Scientist: The target is a STAS domain-containing protein from Rhodobacterales.

Target sequence: MPDIHFHALGPGRARSGEDPLIPFLIGARHAPVTISARDVPRLDAHRLQVLLVAQRQWAADGAEFRLTDLSPGFRDGLERLGLDGDHFDGEVQA

Starting nanobody, numbered sequentially: DVQLQASGGGSVQAGGSLRLSCVASQNIDSFDVMGWYRQVPGSQRERVALILLGITIYAGSVEGRFTISRDNAKNSIYLQMNNLKPEDSAVYYCRAIDDLSYWGQGTQVTVSS

Predicted starting complex, target first:
């Protein structure tokens, strides 16, 4: 339990600064991570870019990358940005 | 009004290559996403390849055979399709996304065995 890093995505990206997701990922590198999308009402392209890069990096590291609690807004955002709404659903099993 | 003009479709034997082009009526730097979809009658429209803020994303069925690229100076994206298979036969659509989604007209790709 204490070995899993957890981050809850806020409702939106910070306007003028680095998304808190980025320092979280840097600090959790090589460890299993779980990221909750429960509170995301509208996914923007920049946050999706970060999540996709992280997914690929964790896969290359051989560590578990899990995205959970995908809100309807998050799933709608995936489809609006050209992906399937279930794009991340197959990543949960380590 | 955004217009996307797709071209480069045609008929080819299995194992062959085609290159699709999509020219936008405006600077493509303004889009968050551009890419290619395809559809055969009776099936869902399928994502083929996307560029999202510099990240390329491919459908598993085309990875290693297809390459998406962009040329900002020509306001264009391309899909290089190598080692084509009969199951790649479809109408291919160019798509661009900012706050809205825009589609080009389709271009038919037919791969005979």
């Amino acid at each position: 339990m204490p070995d899993i890093h957890f981050h809850a995505l806020g409702p939106g990206r910070a306007r003028s600064g680095e998304d808190p997701l980025i320092p979280f990922l840097i600090g959790a590198r090589h460890a299993p991570v779980t990221i909750s999308a429960r509170d995301v009402p509208r996914l923007d392209a920049h946050r999706l870019q970060v999540l996709l890069v992280a997914q690929r990096q964790w896969a290359a590291d051989g560590a578990e990358f899990r995205l959970t609690d995908l809100s309807p807004g998050f799933r709608d955002g995936l489809e609006r940005l050209g992906l399937d709404g279930d794009h991340f659903d197959g990543e949960v099993q380590a | 009004d955004v217009q996307l003009q797709a071209s480069g479709g045609g008929s080819v034997q299995a194992g062959g290559s085609l290159r699709l082009s999509c020219v936008a009526s405006q600077n493509i730097d303004s889009f968050d996403v551009m890419g290619w979809y395809r559809q055969v009658p009776g099936s869902q429209r399928e994502r083929v390849a996307l560029i999202l803020l510099g990240i390329t994303i491919y459908a598993g069925s085309v990875e290693g055979r297809f390459t998406i690229s962009r040329d900002n100076a020509k306001n264009s994206i391309y899909l290089q399709m190598n080692n084509l298979k009969p199951e790649d036969s479809a109408v291919y659509y160019c798509r661009a996304i900012d706050d809205l989604s825009y589609w080009g007209q389709g271009t038919q790709v037919t791969v005979s065995s």

All structures and binding changes here are computed, and none is confirmed by measurement.

What happens with L50D and L53H in the binder's CDR2, plus I97V in CDR3?

Colleague: That candidate is predicted to impair binding severely. Originally, binder Leu50 rests against target Gly82, Leu53 against target Ala45, His46 and Gln49, and Ile97 against target Leu81. Now no reliable pose emerges. Burying aspartate's charge could be costly, but the swaps can't be judged separately.

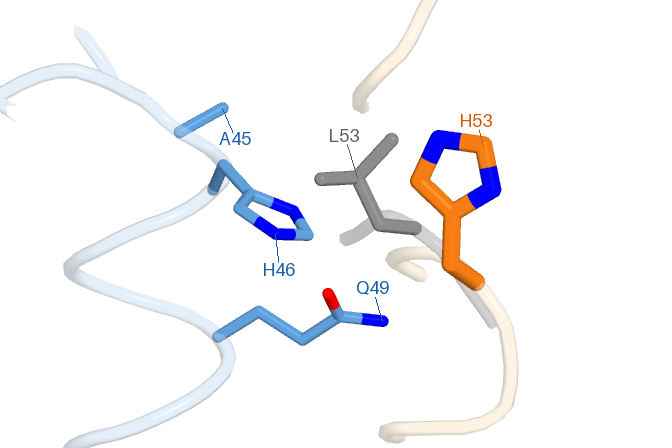
L53H overlaid on the starting pose near target Ala45, His46 and Gln49, with the old side chain gray, the new orange and target residues blue. Each close-up shows one of several predicted models, with close polar atoms joined by dashes; the text goes by what most predictions agree on, which may be fewer bonds.

Scientist: What about L53N with T56F, both in CDR2?

Colleague: The pair is predicted to be harmless, with no clear gain, so the starting design remains the incumbent. Binder Asn53 loses target Ala45 and His46 but keeps its contact and backbone hydrogen bond with Gln49. Binder Phe56 retains threonine's backbone bond to target Arg56. Such bonds need no particular side chain, which may explain the tolerance.

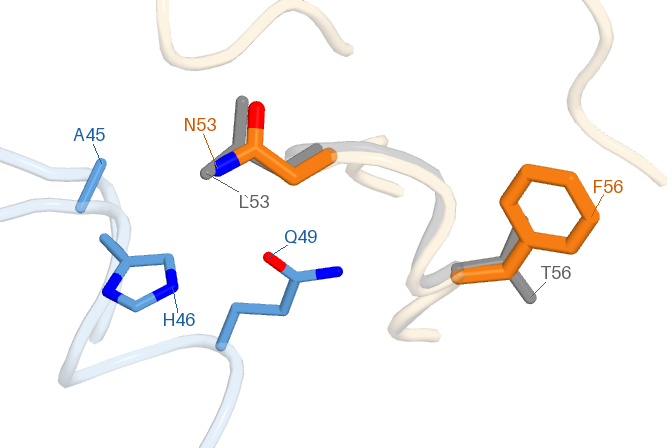
L53N and T56F with target Ala45, His46 and Gln49.

Scientist: And L52P alone, in the same loop?

Colleague: It is expected to be a much weaker binder. The binder's Leu52 nestles against target Leu48 and Gln49, whereas the proline version has no dependable placement. Proline has less reach and restricts the backbone, so it may both leave a gap and distort CDR2.

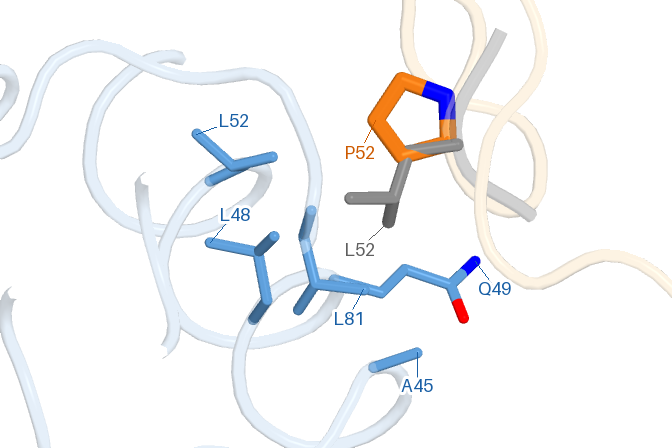
L52P with target Leu48, Gln49 and Leu81.

Scientist: How does I55G in CDR2 fare with I97T in CDR3?

Colleague: The combination is computed to be highly unfavorable. Binder Ile55 covers target Gln49, Leu52 and Val53, while Ile97 meets target Leu81. Glycine removes a side chain and threonine is smaller and more polar, so lost hydrophobic contact may be why the docking becomes uncertain.

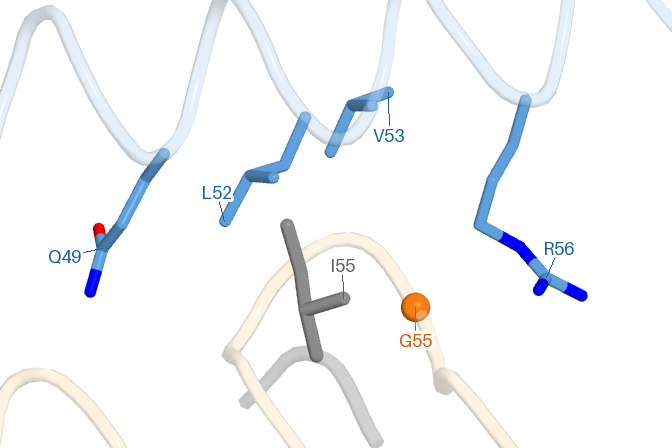
I55G with target Gln49, Leu52, Val53 and Arg56.

Scientist: Suppose we pair L50S with I55W?

Colleague: That is predicted to weaken binding greatly, and no convincing complex forms. Serine may be too small to replace binder Leu50 against target Gly82, or tryptophan too bulky for Ile55's place on the target helix. The incumbent stays.

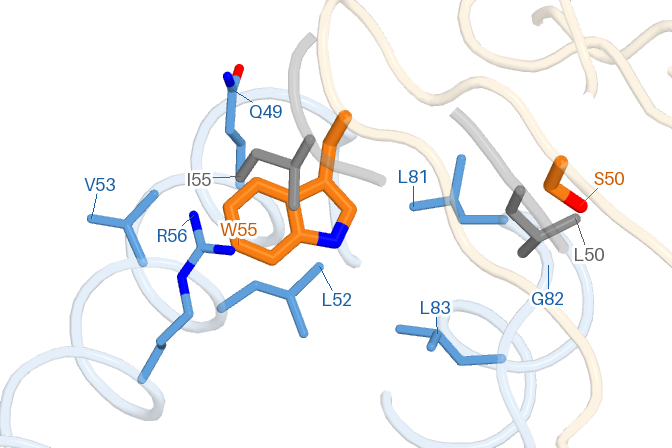
L50S and I55W with target Gln49, Leu52, Val53 and Gly82.

Scientist: What do L50Y and L53I do?

Colleague: They are predicted to be very harmful, leaving the binding mode unresolved. Tyrosine could crowd the spot where binder Leu50 meets target Gly82. Isoleucine branches closer to the backbone than leucine, which might alter the fit at target Gln49.

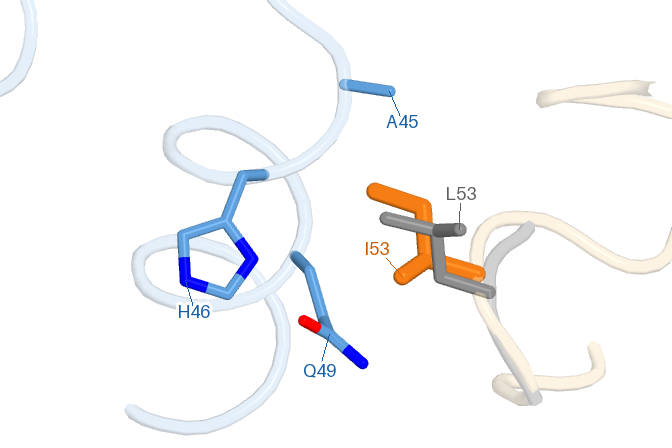
L53I overlaid on the starting pose near target Ala45, His46 and Gln49.

Scientist: How about V33I in CDR1 with D99H in CDR3?

Colleague: This candidate is expected to be a far weaker binder, with no trustworthy pose. In the incumbent, Val33 touches target Leu81 and Asp99 just grazes target Arg42. Extra bulk at the first site or the loss of a complementary charge at the second could matter, though these contacts hardly explain so large a drop.

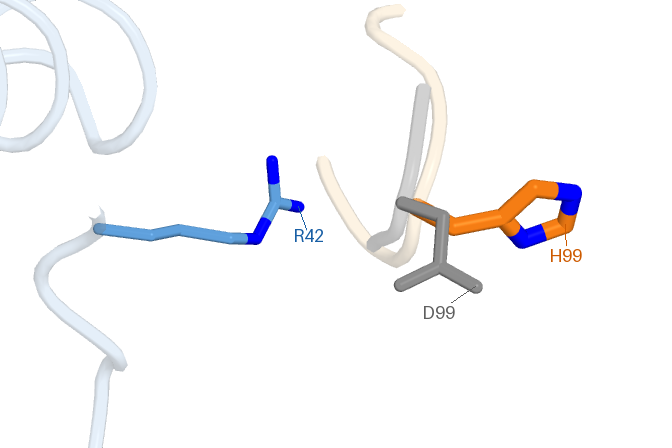
D99H overlaid on the starting pose near target Arg42.

Scientist: And L53R and T56I, together with R95E in CDR3?

Colleague: Those swaps are computed to be strongly unfavorable, and the nanobody's position becomes uncertain. Binder Leu53, beside target Ala45, His46 and Gln49, acquires a charge. Binder Arg95, which brushes target Glu79, Arg80 and Gly82, reverses its own. Either could disturb the fit, and isoleucine's effect at the backbone link to target Arg56 is unknown.

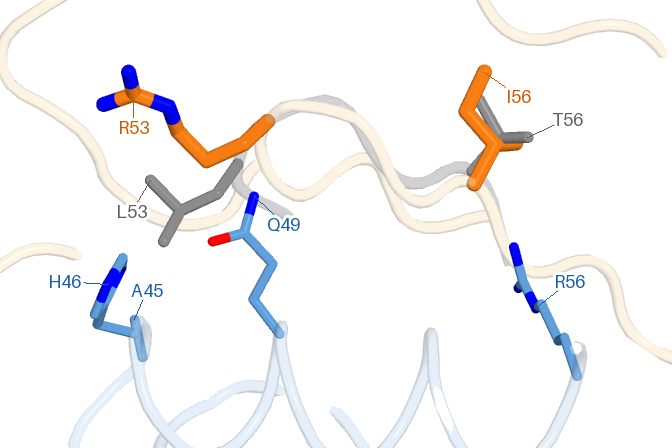
L53R and T56I overlaid on the starting pose near target His46, Gln49 and Arg56.

Scientist: What if V33F goes with I57W in CDR2?

Colleague: Binding is predicted to weaken sharply. Binder Val33 and Ile57 lie against target Leu81 and Leu83, respectively. Aromatic rings are hydrophobic too, but may not fit there, and no credible arrangement is found.

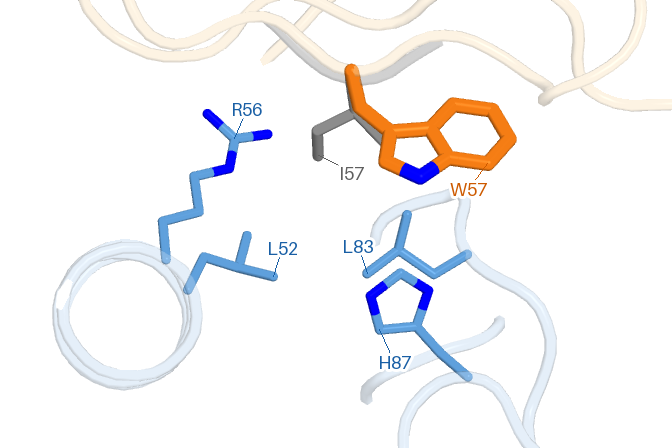
I57W overlaid on the starting pose near target Leu52, Arg56, Leu83 and His87.

Scientist: And V33W with I55L?

Colleague: That pair is predicted to impair binding badly, with no settled pose. Tryptophan is far larger than the binder valine beside target Leu81. Leucine keeps Ile55's size but changes the shape presented to target Gln49, Leu52 and Val53, so it can't be assumed neutral.

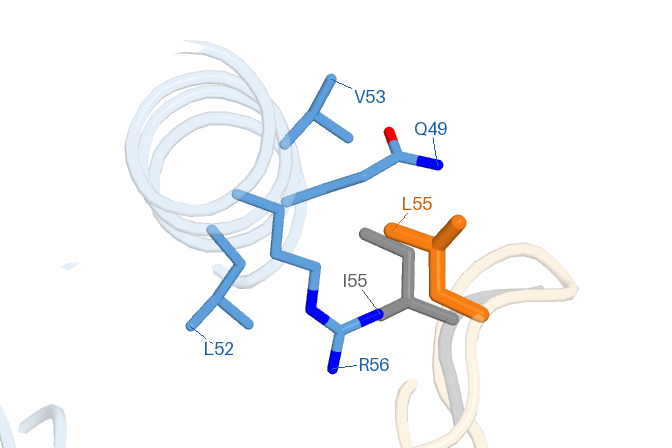
I55L overlaid on the starting pose near target Gln49, Leu52 and Val53.

Scientist: What does R95Q do by itself?

Colleague: It is computed to be roughly neutral and isn't carried forward. Glutamine gives up the binder arginine's faint contacts with target Glu79, Arg80 and Gly82. Binder Asp98 gains a backbone hydrogen bond to target Arg80, while framework Tyr37 loses its bond to the target's Gly82 backbone. Those changes may cancel.

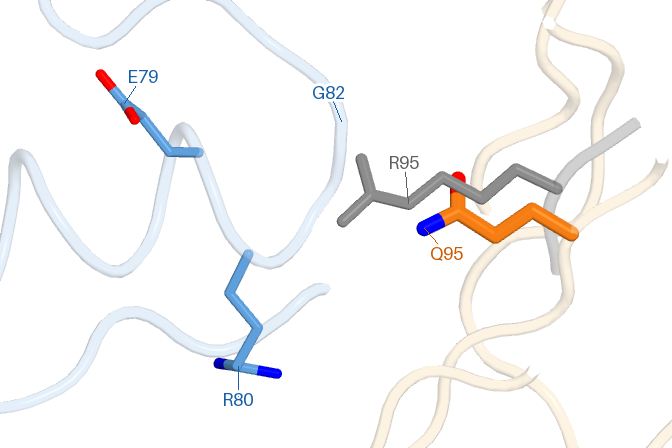
R95Q with target Glu79, Arg80 and Gly82.

Scientist: How does L52Y combine with I55L?

Colleague: The result is expected to be a much weaker binder that can't be placed reliably. Tyrosine's ring may crowd target Leu48 and Gln49, where binder Leu52 sits. But I55L also appears in another poorly faring candidate, so the cause is ambiguous.

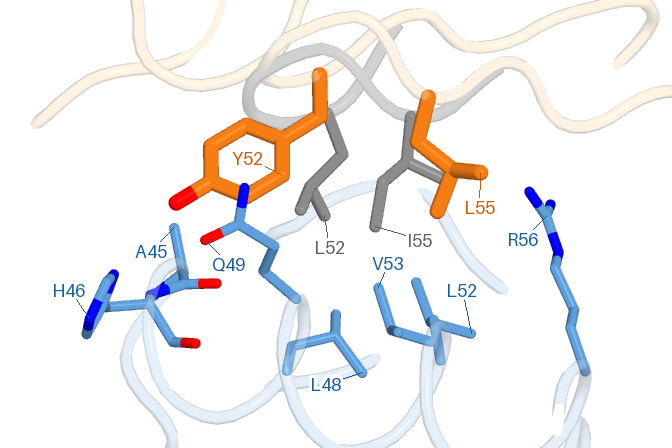
L52Y and I55L overlaid on the starting pose near target Leu48, Gln49 and Val53.

Scientist: And L52Y with L53N?

Colleague: This is also predicted to be very harmful, and the pose is doubtful. Since binder Asn53 is tolerated alongside Phe56, suspicion falls on the tyrosine. The space by target Leu48 probably suits a compact aliphatic side chain.

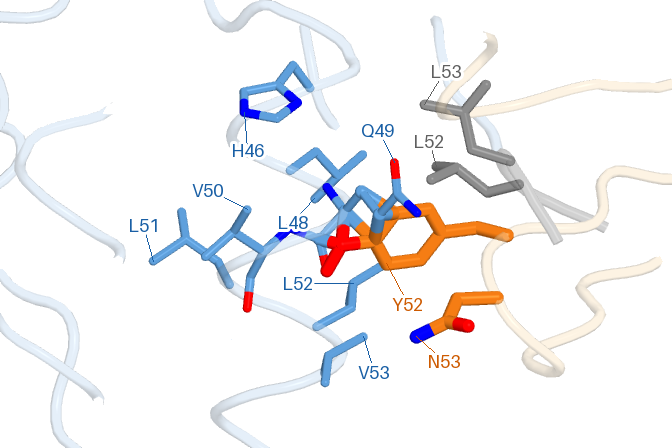
L52Y and L53N with target His46, Leu48, Gln49 and Leu52.

Scientist: What about L52I, I55Q and T56R, all in CDR2?

Colleague: Together they are predicted to strengthen binding, and this candidate becomes the incumbent. Binder Ile52 keeps target Leu48 and trades Gln49 for the more hydrophobic Leu83. Binder Gln55 still covers target Gln49, Leu52 and Val53, and its polar end adds a hydrogen bond to target Arg56. The binder's new Arg56 preserves the backbone bond to that same arginine.

Nearby, binder Ile57 gains contact with target Leu52, while Leu53 loses its backbone bond to target Gln49. Better hydrophobic fit and glutamine's bond plausibly outweigh that loss, but no single swap can take the credit.

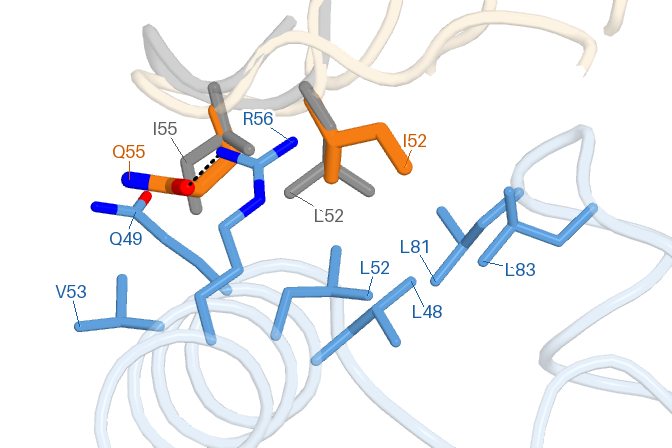
L52I and I55Q with target Leu48, Gln49, Val53, Arg56 and Leu83.

Scientist: On that background, what do V33M, R95Y and I97N do?

Colleague: They are computed to be highly unfavorable, leaving no dependable complex. Binder Val33 and Ile97 both meet target Leu81, and a longer methionine and a polar asparagine may spoil that patch. Tyrosine also puts a ring where binder Arg95 only skims target Gly82.

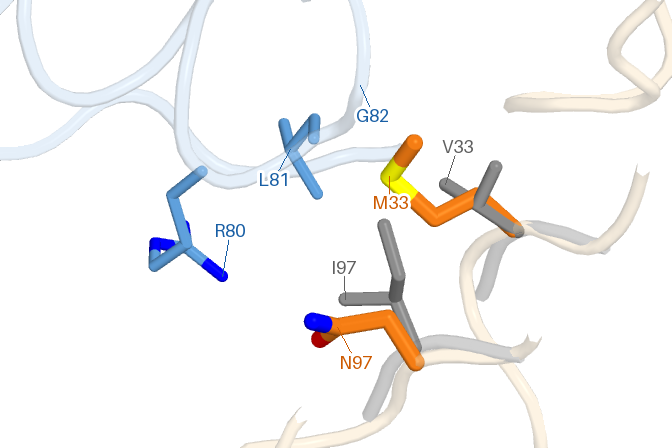
V33M and I97N overlaid on the incumbent's pose near target Arg80, Leu81 and Gly82.

Scientist: And G54R alone, in CDR2?

Colleague: It is predicted to be helpful and joins the incumbent. Binder Arg54 makes the same backbone hydrogen bond to target Gln49 as glycine does. No new side-chain contact appears, so the contacts don't explain the gain.

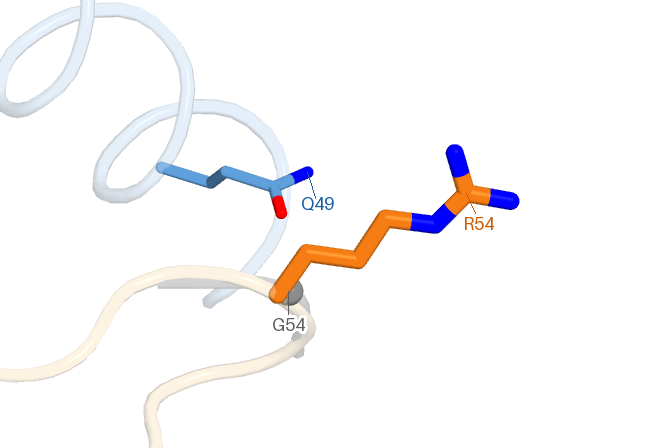
G54R with target Gln49.

Scientist: What happens with I57V and Y58I, further along CDR2?

Colleague: The pair is predicted to improve binding, and both are carried forward. Binder Ile57 lies against target Leu52, whereas the shorter valine meets target Leu83, perhaps fitting more comfortably. Binder position 58 has no lasting target contact with either side chain, so any contribution from it is probably indirect.

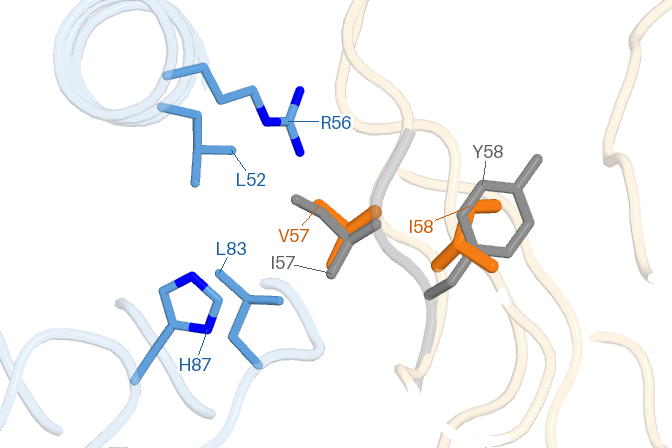
I57V and Y58I with target Leu52, Arg56, Leu83 and His87.

Scientist: How about L53G with R54L?

Colleague: That candidate is expected to be a weaker binder than the incumbent. Binder Leu53 spans target Ala45, His46 and Gln49, but glycine only grazes Gln49. Binder Leu54 keeps the backbone bond, and Leu50 and Gln55 pick up target Leu83 and Leu52, respectively. These apparently don't offset the lost packing, the loss of the helpful arginine, or both.

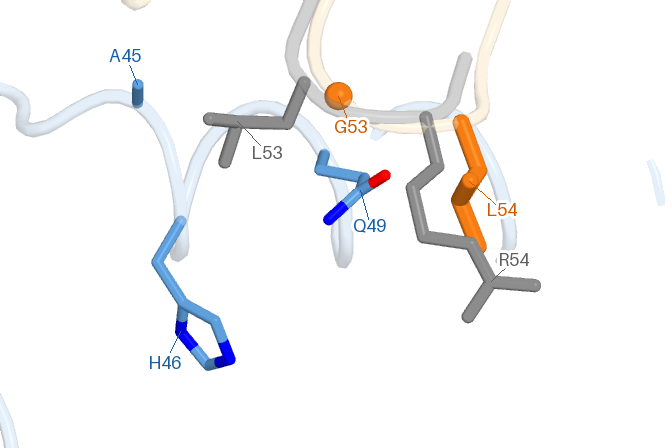
L53G and R54L with target Ala45, His46 and Gln49.

Scientist: And V33P, I52L and L53G?

Colleague: They are predicted to impair binding severely, with no reliable pose. Proline replaces the binder valine beside target Leu81, leucine may undo Ile52's reach to target Leu83, and glycine strips away Leu53's side chain. Their separate effects are unknown.

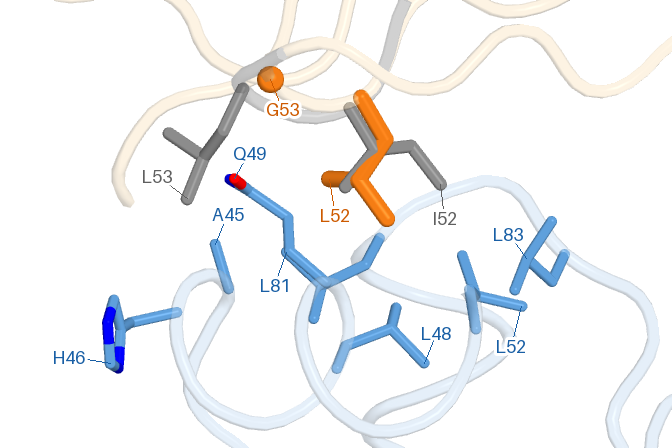
I52L and L53G with target Ala45, Leu48, Gln49 and Leu83.

Scientist: Which design comes out best overall?

Colleague: The one carrying L52I, G54R, I55Q, T56R, I57V and Y58I. It is expected to be a far stronger binder than the start, though its modelled interface is only moderately certain.

Its sequence: DVQLQASGGGSVQAGGSLRLSCVASQNIDSFDVMGWYRQVPGSQRERVALIILRQRVIAGSVEGRFTISRDNAKNSIYLQMNNLKPEDSAVYYCRAIDDLSYWGQGTQVTVSS

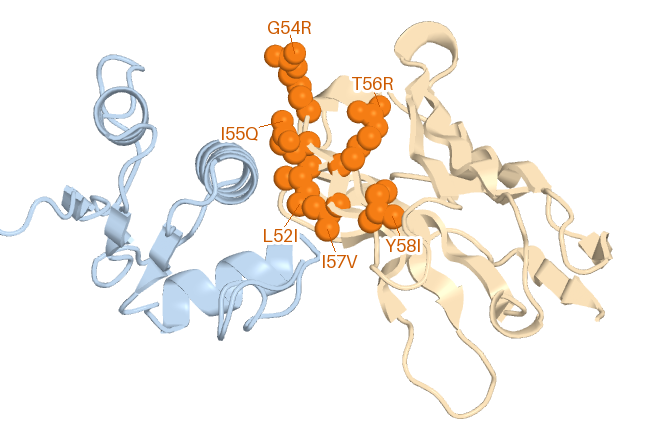
The whole final complex, with the target pale blue, the binder pale orange and side chains that differ from the start as orange spheres.

Scientist: So what does this target want from a binder?

Colleague: The predictions favor compact aliphatic side chains on its hydrophobic patch: binder Ile52 against target Leu48 and Leu83, Val57 against Leu83, Val33 and Ile97 against Leu81, and Leu50 against Gly82.

Along the target helix, they favor binder Leu53 over target Ala45, His46 and Gln49, although asparagine is tolerated in one pairing. Binder Gln55 suits its site by both packing and hydrogen bonding to target Arg56. Binder positions 54 and 56 bond through the backbone, with arginine preferred over glycine at 54.

Polar partners complete the best model. Framework Tyr37 and Arg47 bond to the target's Gly82 backbone, and binder Arg47 and Asp99 form salt bridges with target Asp84 and Arg42, respectively.

The predictions argue against proline at binder position 52. More tentatively, because those swaps come in combinations, they disfavor aromatics at 33, 50, 52, 55 and 57, glycine at 53 or 55, and polar replacements at 50 or 97.